# Editing a minibinder against succinate dehydrogenase assembly factor 2

The binder covers a mostly helical surface of succinate dehydrogenase assembly factor 2 from Fastidiosibacteraceae, where a tryptophan lies among basic side chains, beside an acidic patch.

Target sequence: MQSDSDDTLKRIRWAARRGMLELDLVLSAYVENCYLQASDVEKQQFNRLLTCEDQDLFGWFIQSKPVDKVHNDIVKKVLQAKKDAAAKQVKSKCSSTVNKGGECD

Starting binder, 89 residues: SLPALERFLKELGLSEEQRKSFLAMMKEYVADVGPDKFDKESFIIIARSNSEFRRAARKKYGKKALEKVEKYLDNNPEVLRDAKAWAAQ

Co-folded model of the target and the binder:
């Protein structure tokens, strides 16, 4: 029997596919790292965000255009998820390339 | 047979090849997510994921095209019935 969490994640991955590489990377960071653990309210905010047109999403996430007020909270959380994923990647890279003693590039 | 679904896709202006591609994407979705979860939201998710569909819907409906597609599905339930039947095959 397939788990409800697995089904939910598969549906939201489909919903986040826009066919625009930069935008898809931003949305996937939130989907893979945050969505399942988000509150029901936050999930609804993200689901509603995904109903927006690609041009609006691209403007907000990629071009840093002013965000419609109704989506402000969720856009902030998606951007934070991207920042957190980037920070985690830097930490992992630093750990794998640095010997003991605090060298980290 | 999927007469309402095919008519809707034709009315959007999708070519035969584009309609076959959309139907194939529906099968891909069902294989991944599961057929017992196919609903109106599933249809809209697939439509939003398909660039040819988005382009055609934007041409026909303008801004907020997929909201208008959703409204069309509400007013023409036979389209979703056909889609569910296709998904169940």

Binder helices 2 and 3 meet the target around Arg11 and Trp14, while helix 4 reaches its Glu53 and Asp54. All structures and changes in binding described here are computed, not measured. Each mutant is built on the running best and compared with it.

## 1. Arg48 to Glu

Arg48, on helix 3, lies against the similarly charged target Arg18 and hydrogen-bonds to the backbone of target Leu50. Reversing its charge is expected to hurt, so the starting design stays. The mutant cannot be placed reliably on the target, leaving the cause unclear.

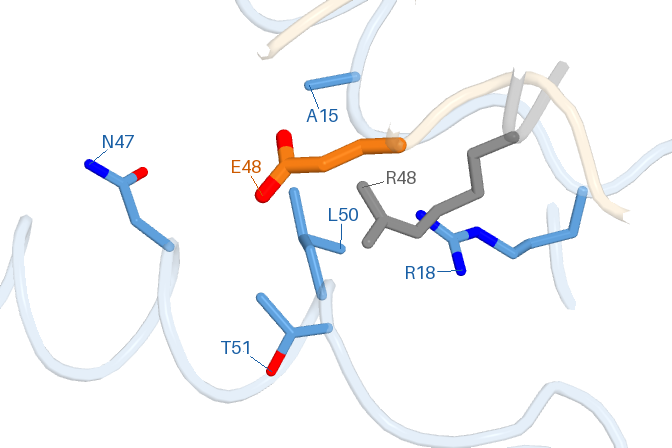
Arg48 to Glu, with the old side chain gray, the new one orange, and target residues including Arg18 and Leu50 blue. Throughout, dashed lines are the polar contacts of just the one model drawn; the discussion ignores those that don't recur across predictions.

## 2. Met25 to Asn and Lys64 to His

Met25, on helix 2, rests against target Trp14, and loop residue Lys64 grazes target Glu53. The modelled interface improves, and both edits carry forward. Asn25 only brushes Trp14 and His64 has no lasting partner, so the contacts do not explain the gain.

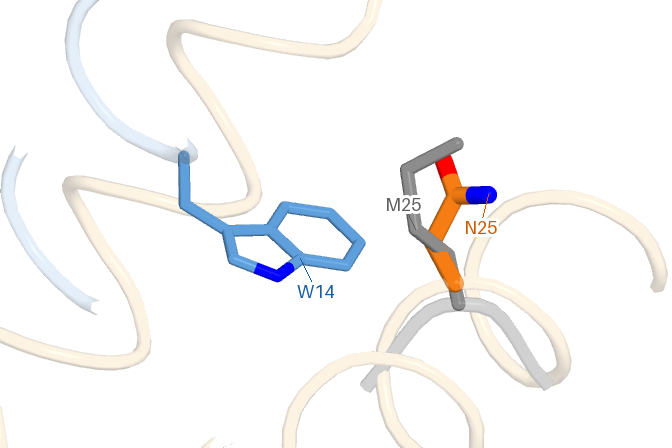
Met25 to Asn beside target Trp14.

## 3. Asn25 to Met and Arg48 to Asn

Asn25 skims target Trp14, while Arg48 now touches target Thr51 near Arg18. The pair is predicted to destabilize the complex greatly and is dropped. Met25 regains its packing, but Asn48 makes only glancing contacts, perhaps being too short.

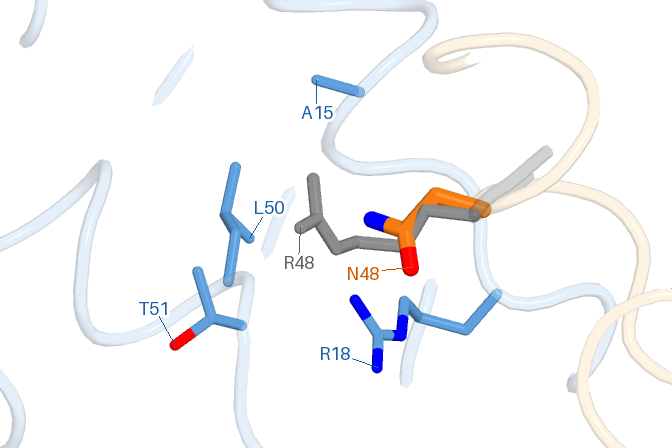
Arg48 to Asn near target Arg18, Leu50 and Thr51.

## 4. Glu28 to Trp and Asp39 to Trp

Glu28, on helix 2, touches target Trp14 and forms a salt bridge with Arg17; loop residue Asp39 pairs with target Arg11. The modelled interface deteriorates sharply, and neither edit stays. Trp28 still meets Trp14, but both salt bridges vanish, along with other hydrogen bonds to Arg11. Aromatic bulk seems a poor substitute for these polar contacts.

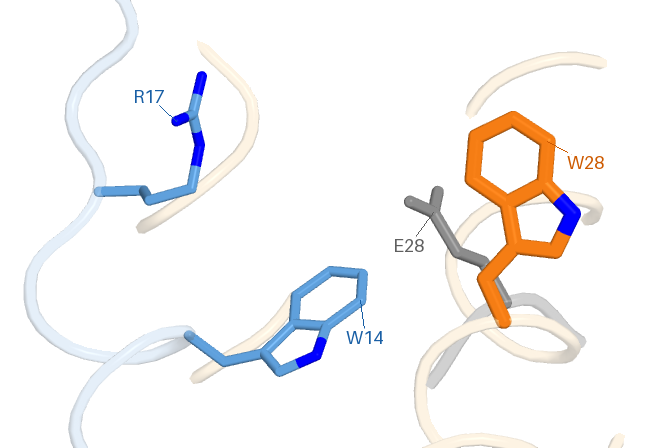
Glu28 to Trp with target Trp14 and Arg17.

## 5. Glu28 to Asp and Tyr29 to Arg

Both binder residues lie against target Trp14; Glu28 also pairs with target Arg17, and Tyr29 hydrogen-bonds to target Arg11. These edits are expected to hurt badly and are discarded. No dependable bound structure emerges, though replacing a ring with a positive charge plausibly suits this basic patch poorly.

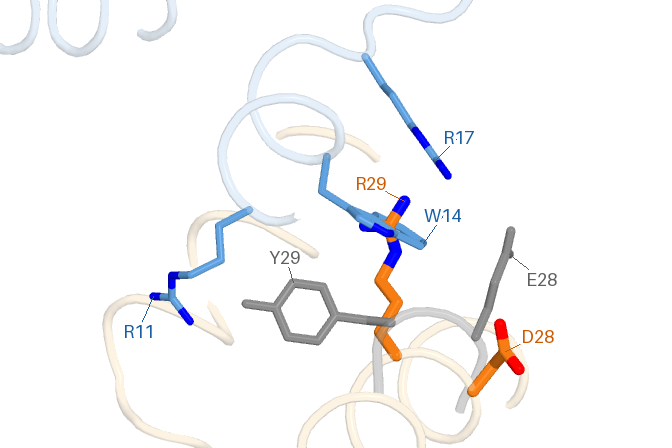
Glu28 to Asp and Tyr29 to Arg, laid onto the earlier pose, with target Arg11, Trp14 and Arg17.

## 6. Glu28 to Gln and Arg48 to Gln

Glu28 contacts target Trp14 and Arg17, and Arg48 sits by target Arg18 and Thr51. This mutant is predicted to stabilize the complex and becomes the running best.

Gln28 keeps Trp14 but gives up the salt bridge. Gln48 hydrogen-bonds to the backbone of target Ala15 and touches Leu50, while binder Asn25, Asp32 and Ser49 settle against Trp14. Gln48 may relieve repulsion while reaching farther than Asn, but neither edit is tested alone.

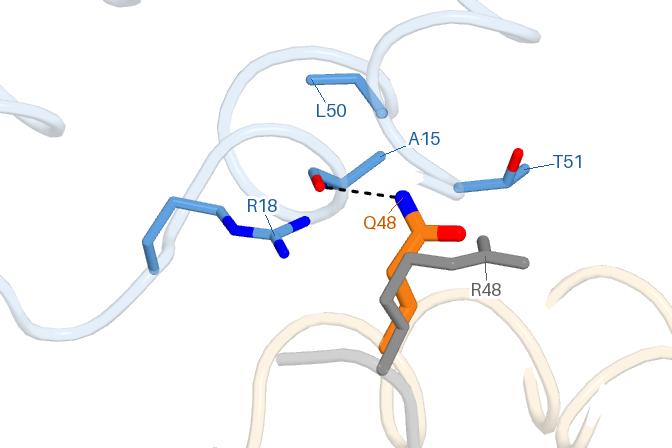
Arg48 to Gln among target Ala15, Arg18 and Leu50.

## 7. Asp32 to Ala

Asp32, on helix 2, lies against target Trp14, hydrogen-bonds to it and forms a salt bridge with target Arg17. With Ala, the modelled interface deteriorates severely, so Asp stays. The mutant's placement is uncertain, but a methyl group can supply neither polar contact, which probably explains the loss.

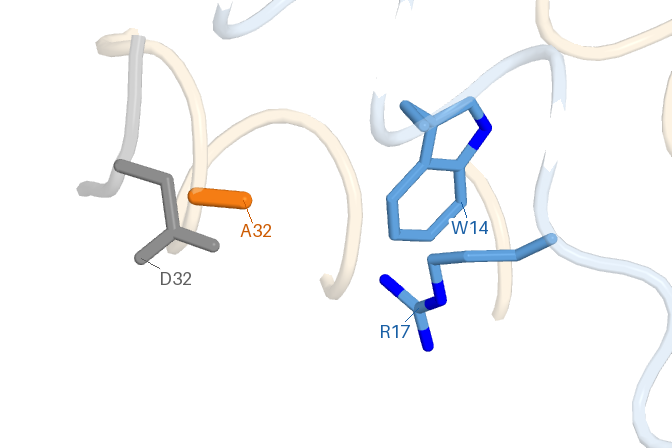
Asp32 to Ala beside target Trp14 and Arg17.

## 8. Asp32 to Glu and Val33 to Tyr

Asp32 links target Trp14 and Arg17, and its neighbour Val33 leans on target Lys10. Strong destabilization is predicted, and the pair is set aside. Larger side chains may crowd helix 2 against the target, though there is no trustworthy structure to check.

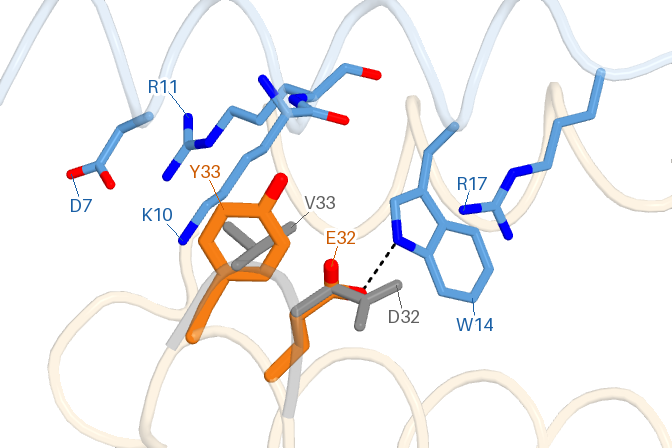
Asp32 to Glu and Val33 to Tyr near target Lys10, Trp14 and Arg17.

## 9. Glu41 to Ile and Arg54 to Lys

Glu41, on helix 3, grazes target Arg11. Binder Arg54, on helix 4, pairs with target Asp54, lies against target Arg18 and hydrogen-bonds to its backbone. The edits are expected to hurt greatly and are not kept. Ile41 remains peripheral, and Lys54 retains only the salt bridge. Lysine's amine may be unable to span partners as arginine's broad guanidinium group does.

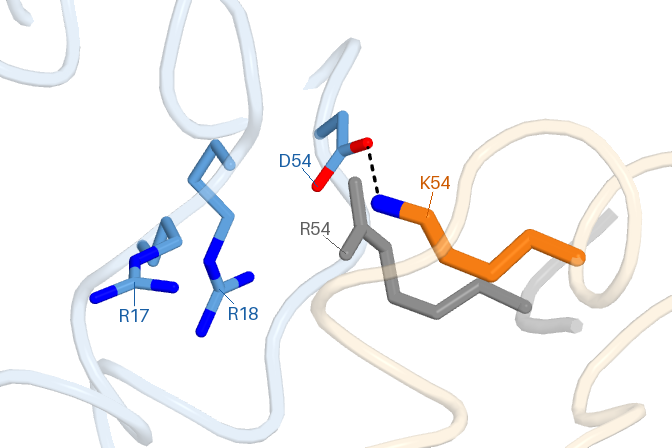
Arg54 to Lys with target Arg18 and Asp54.

## 10. Asp32 to Glu

Asp32, the partner of target Trp14 and Arg17, now changes alone. The extra methylene is predicted to destabilize the complex substantially, so Asp remains. Glu32 makes the same kinds of contact, which leaves the loss unexplained; a longer, more flexible chain might cost more to hold in place.

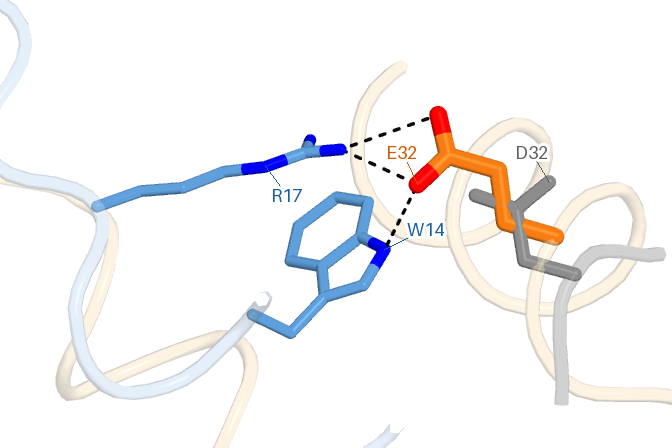
Asp32 to Glu beside target Trp14 and Arg17.

## 11. Ser42 to Asp

Ser42, on helix 3, has no consistent target contact in the running best. The edit is expected to help and carries forward. Asp42 forms a salt bridge with target Arg11, and binder Val33 gains contact with Arg11 and Trp14, although Asn25 loosens from Trp14. Giving the arginine an oppositely charged partner is the likely benefit.

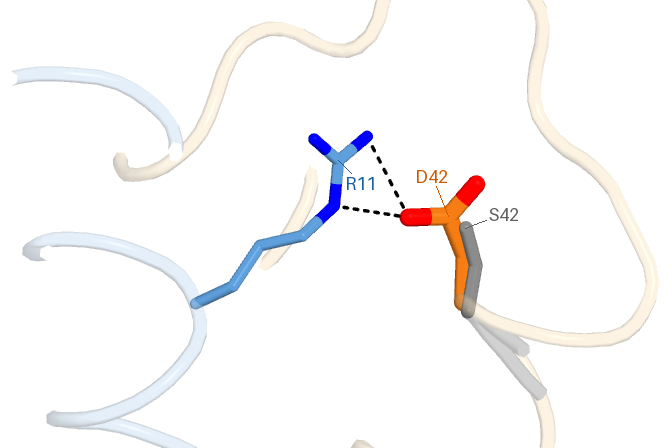
Ser42 to Asp beside target Arg11.

## 12. Arg54 to His

Binder Arg54 spans target Arg18 and Asp54. With His, the modelled interface deteriorates markedly, and Arg is retained. His54 rests on target Glu53 instead, and despite new contacts elsewhere, binder Asp32 and Gln48 lose their hydrogen bonds. Short and mostly neutral, histidine probably cannot bridge the same gap.

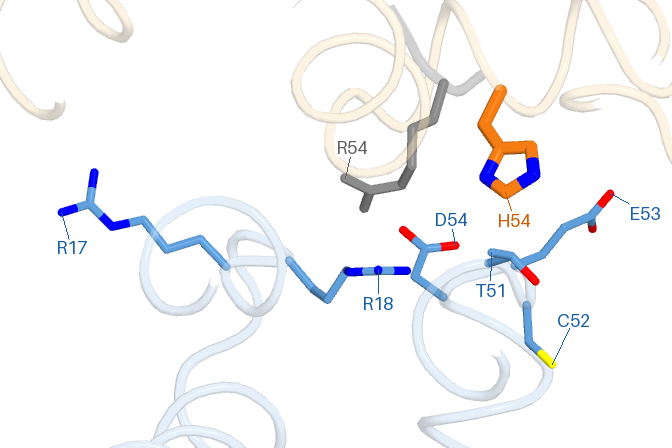
Arg54 to His near target Arg18, Glu53 and Asp54.

## 13. Asp42 to Ser and Arg54 to Gln

Asp42 pairs with target Arg11, and Arg54 engages target Arg18 and Asp54. Changing both is predicted to destabilize the complex heavily, so the running best stands. Ser42 hardly reaches Arg11, and Gln54 only hydrogen-bonds to Asp54. New salt bridges from binder Lys37 and Asp39 apparently cannot offset those removed.

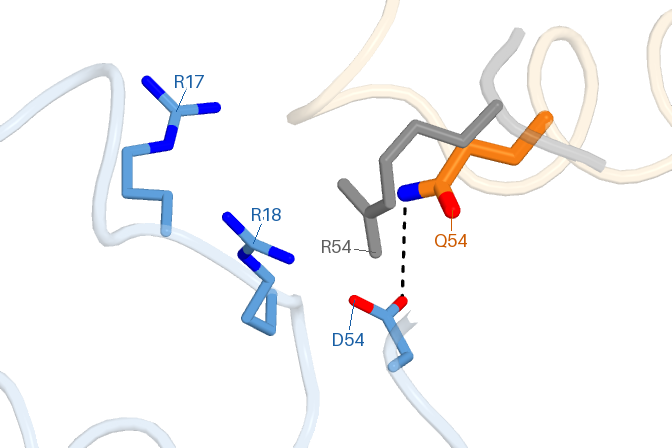
Arg54 to Gln with target Arg18 and Asp54.

## 14. Tyr29 to Trp

Tyr29 hydrogen-bonds to target Arg11 and sits against Trp14. Enlarging the ring is expected to hurt severely, and Tyr stays. No reliable arrangement is found, but indole lacks tyrosine's hydroxyl and may not fit the same space.

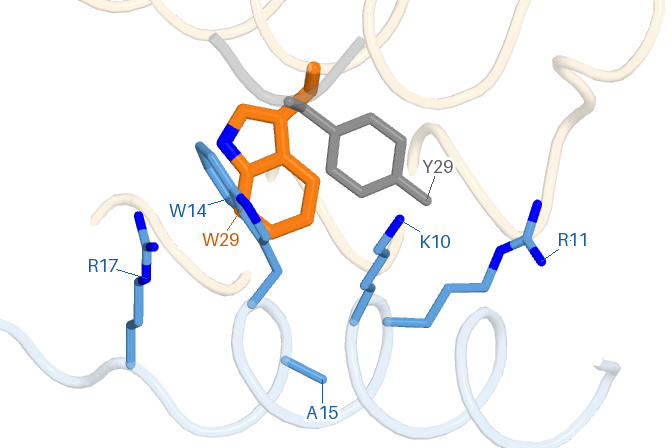
Tyr29 to Trp, laid onto the earlier pose, with target Arg11 and Trp14.

## 15. Asp32 to Thr and Val33 to Pro

Asp32 holds target Trp14 and Arg17, while Val33 now touches target Lys10, Arg11 and Trp14. The modelled interface deteriorates greatly, and both edits are dropped. Thr32 hydrogen-bonds to Trp14 and Lys10 but has no salt bridge, and Pro33 merely brushes Lys10. The lost charge could be responsible, as could proline's tendency to distort helices.

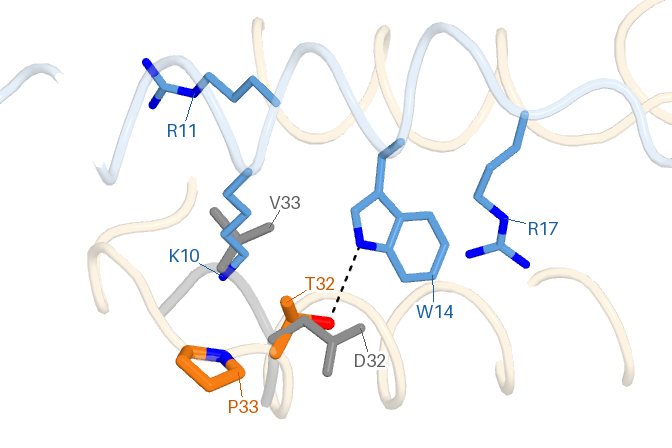
Asp32 to Thr and Val33 to Pro with target Lys10, Trp14 and Arg17.

## 16. Asn25 to Thr and Arg54 to Gln

Asn25 grazes target Trp14, and Arg54 bridges target Arg18 and Asp54. A large destabilization is predicted, so neither edit is adopted. Thr25 gains packing against Trp14 and Gln54 hydrogen-bonds to Asp54, but binder positions 32 and 54 lose their salt bridges, which probably matter more.

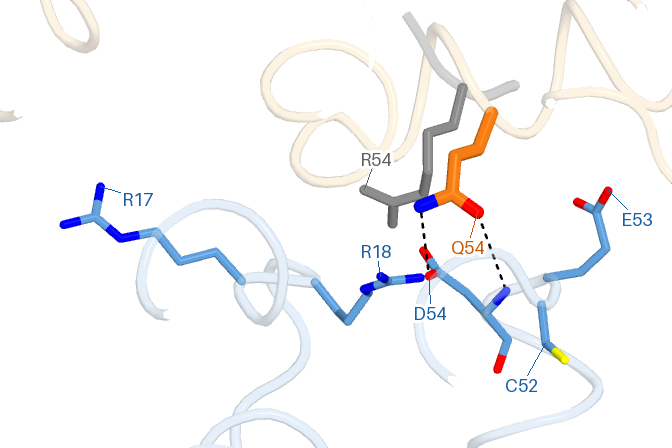
Arg54 to Gln near target Arg18, Glu53 and Asp54.

## 17. Gln28 to Ala and Arg54 to Gln

Gln28 rests on target Trp14, and Arg54 again holds target Arg18 and Asp54. This mutant is expected to hurt binding considerably and is discarded. Ala28 still meets Trp14, but Gln54 scarcely reaches either partner, and binder Asp32 loses target Arg17. Gln54 is the common suspect in three poor mutants, although it never appears alone.

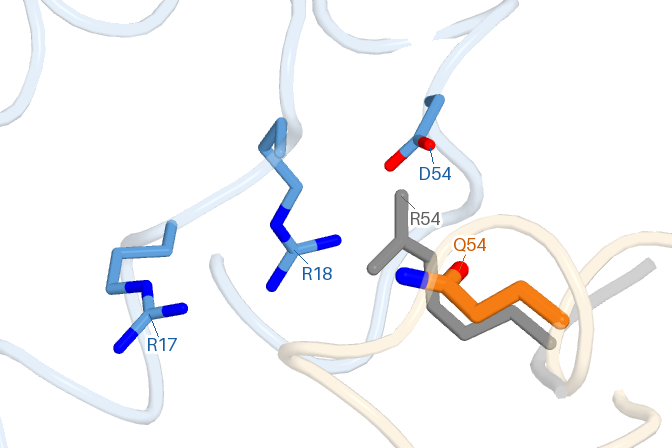
Arg54 to Gln beside target Arg17, Arg18 and Asp54.

## What this target wants from a binder

The best design is mutant 11, which carries Met25 to Asn, Glu28 to Gln, Ser42 to Asp, Arg48 to Gln and Lys64 to His. Its interface is modelled with confidence and is predicted to be far better than the starting one.

Final sequence: SLPALERFLKELGLSEEQRKSFLANMKQYVADVGPDKFDKEDFIIIAQSNSEFRRAARKKYGKHALEKVEKYLDNNPEVLRDAKAWAAQ

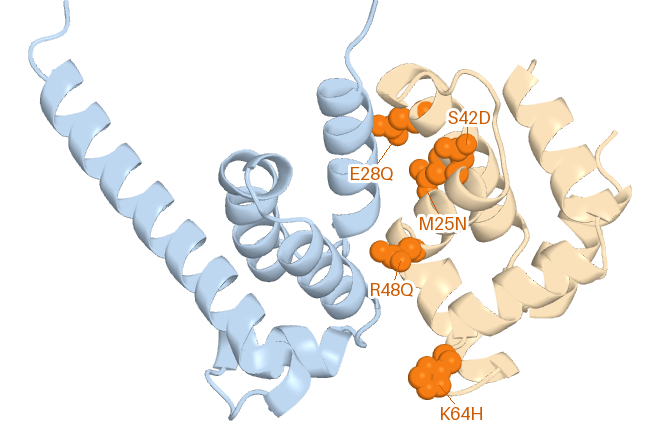
The final complex, with the target pale blue, the binder pale orange and side chains that differ from the start as orange spheres.

The predictions favor surrounding target Trp14 with binder Gln28, Tyr29, Val33, Ile45 and Ser49, and meeting target Arg17 and Arg11 with aspartates at binder positions 32 and 42. At the acidic patch they favor Arg54, which reaches both target Asp54 and the Arg18 backbone; the unedited binder Arg58 pairs with target Glu53. Neutral Gln appears to suit position 48, on the evidence of a paired edit.

They disfavor Trp at position 29, Ala or Glu at 32, Glu at 48 and every mutant that replaces Arg54. Preserving charge or aromatic character is not enough at these sites: side-chain length and shape appear to matter too.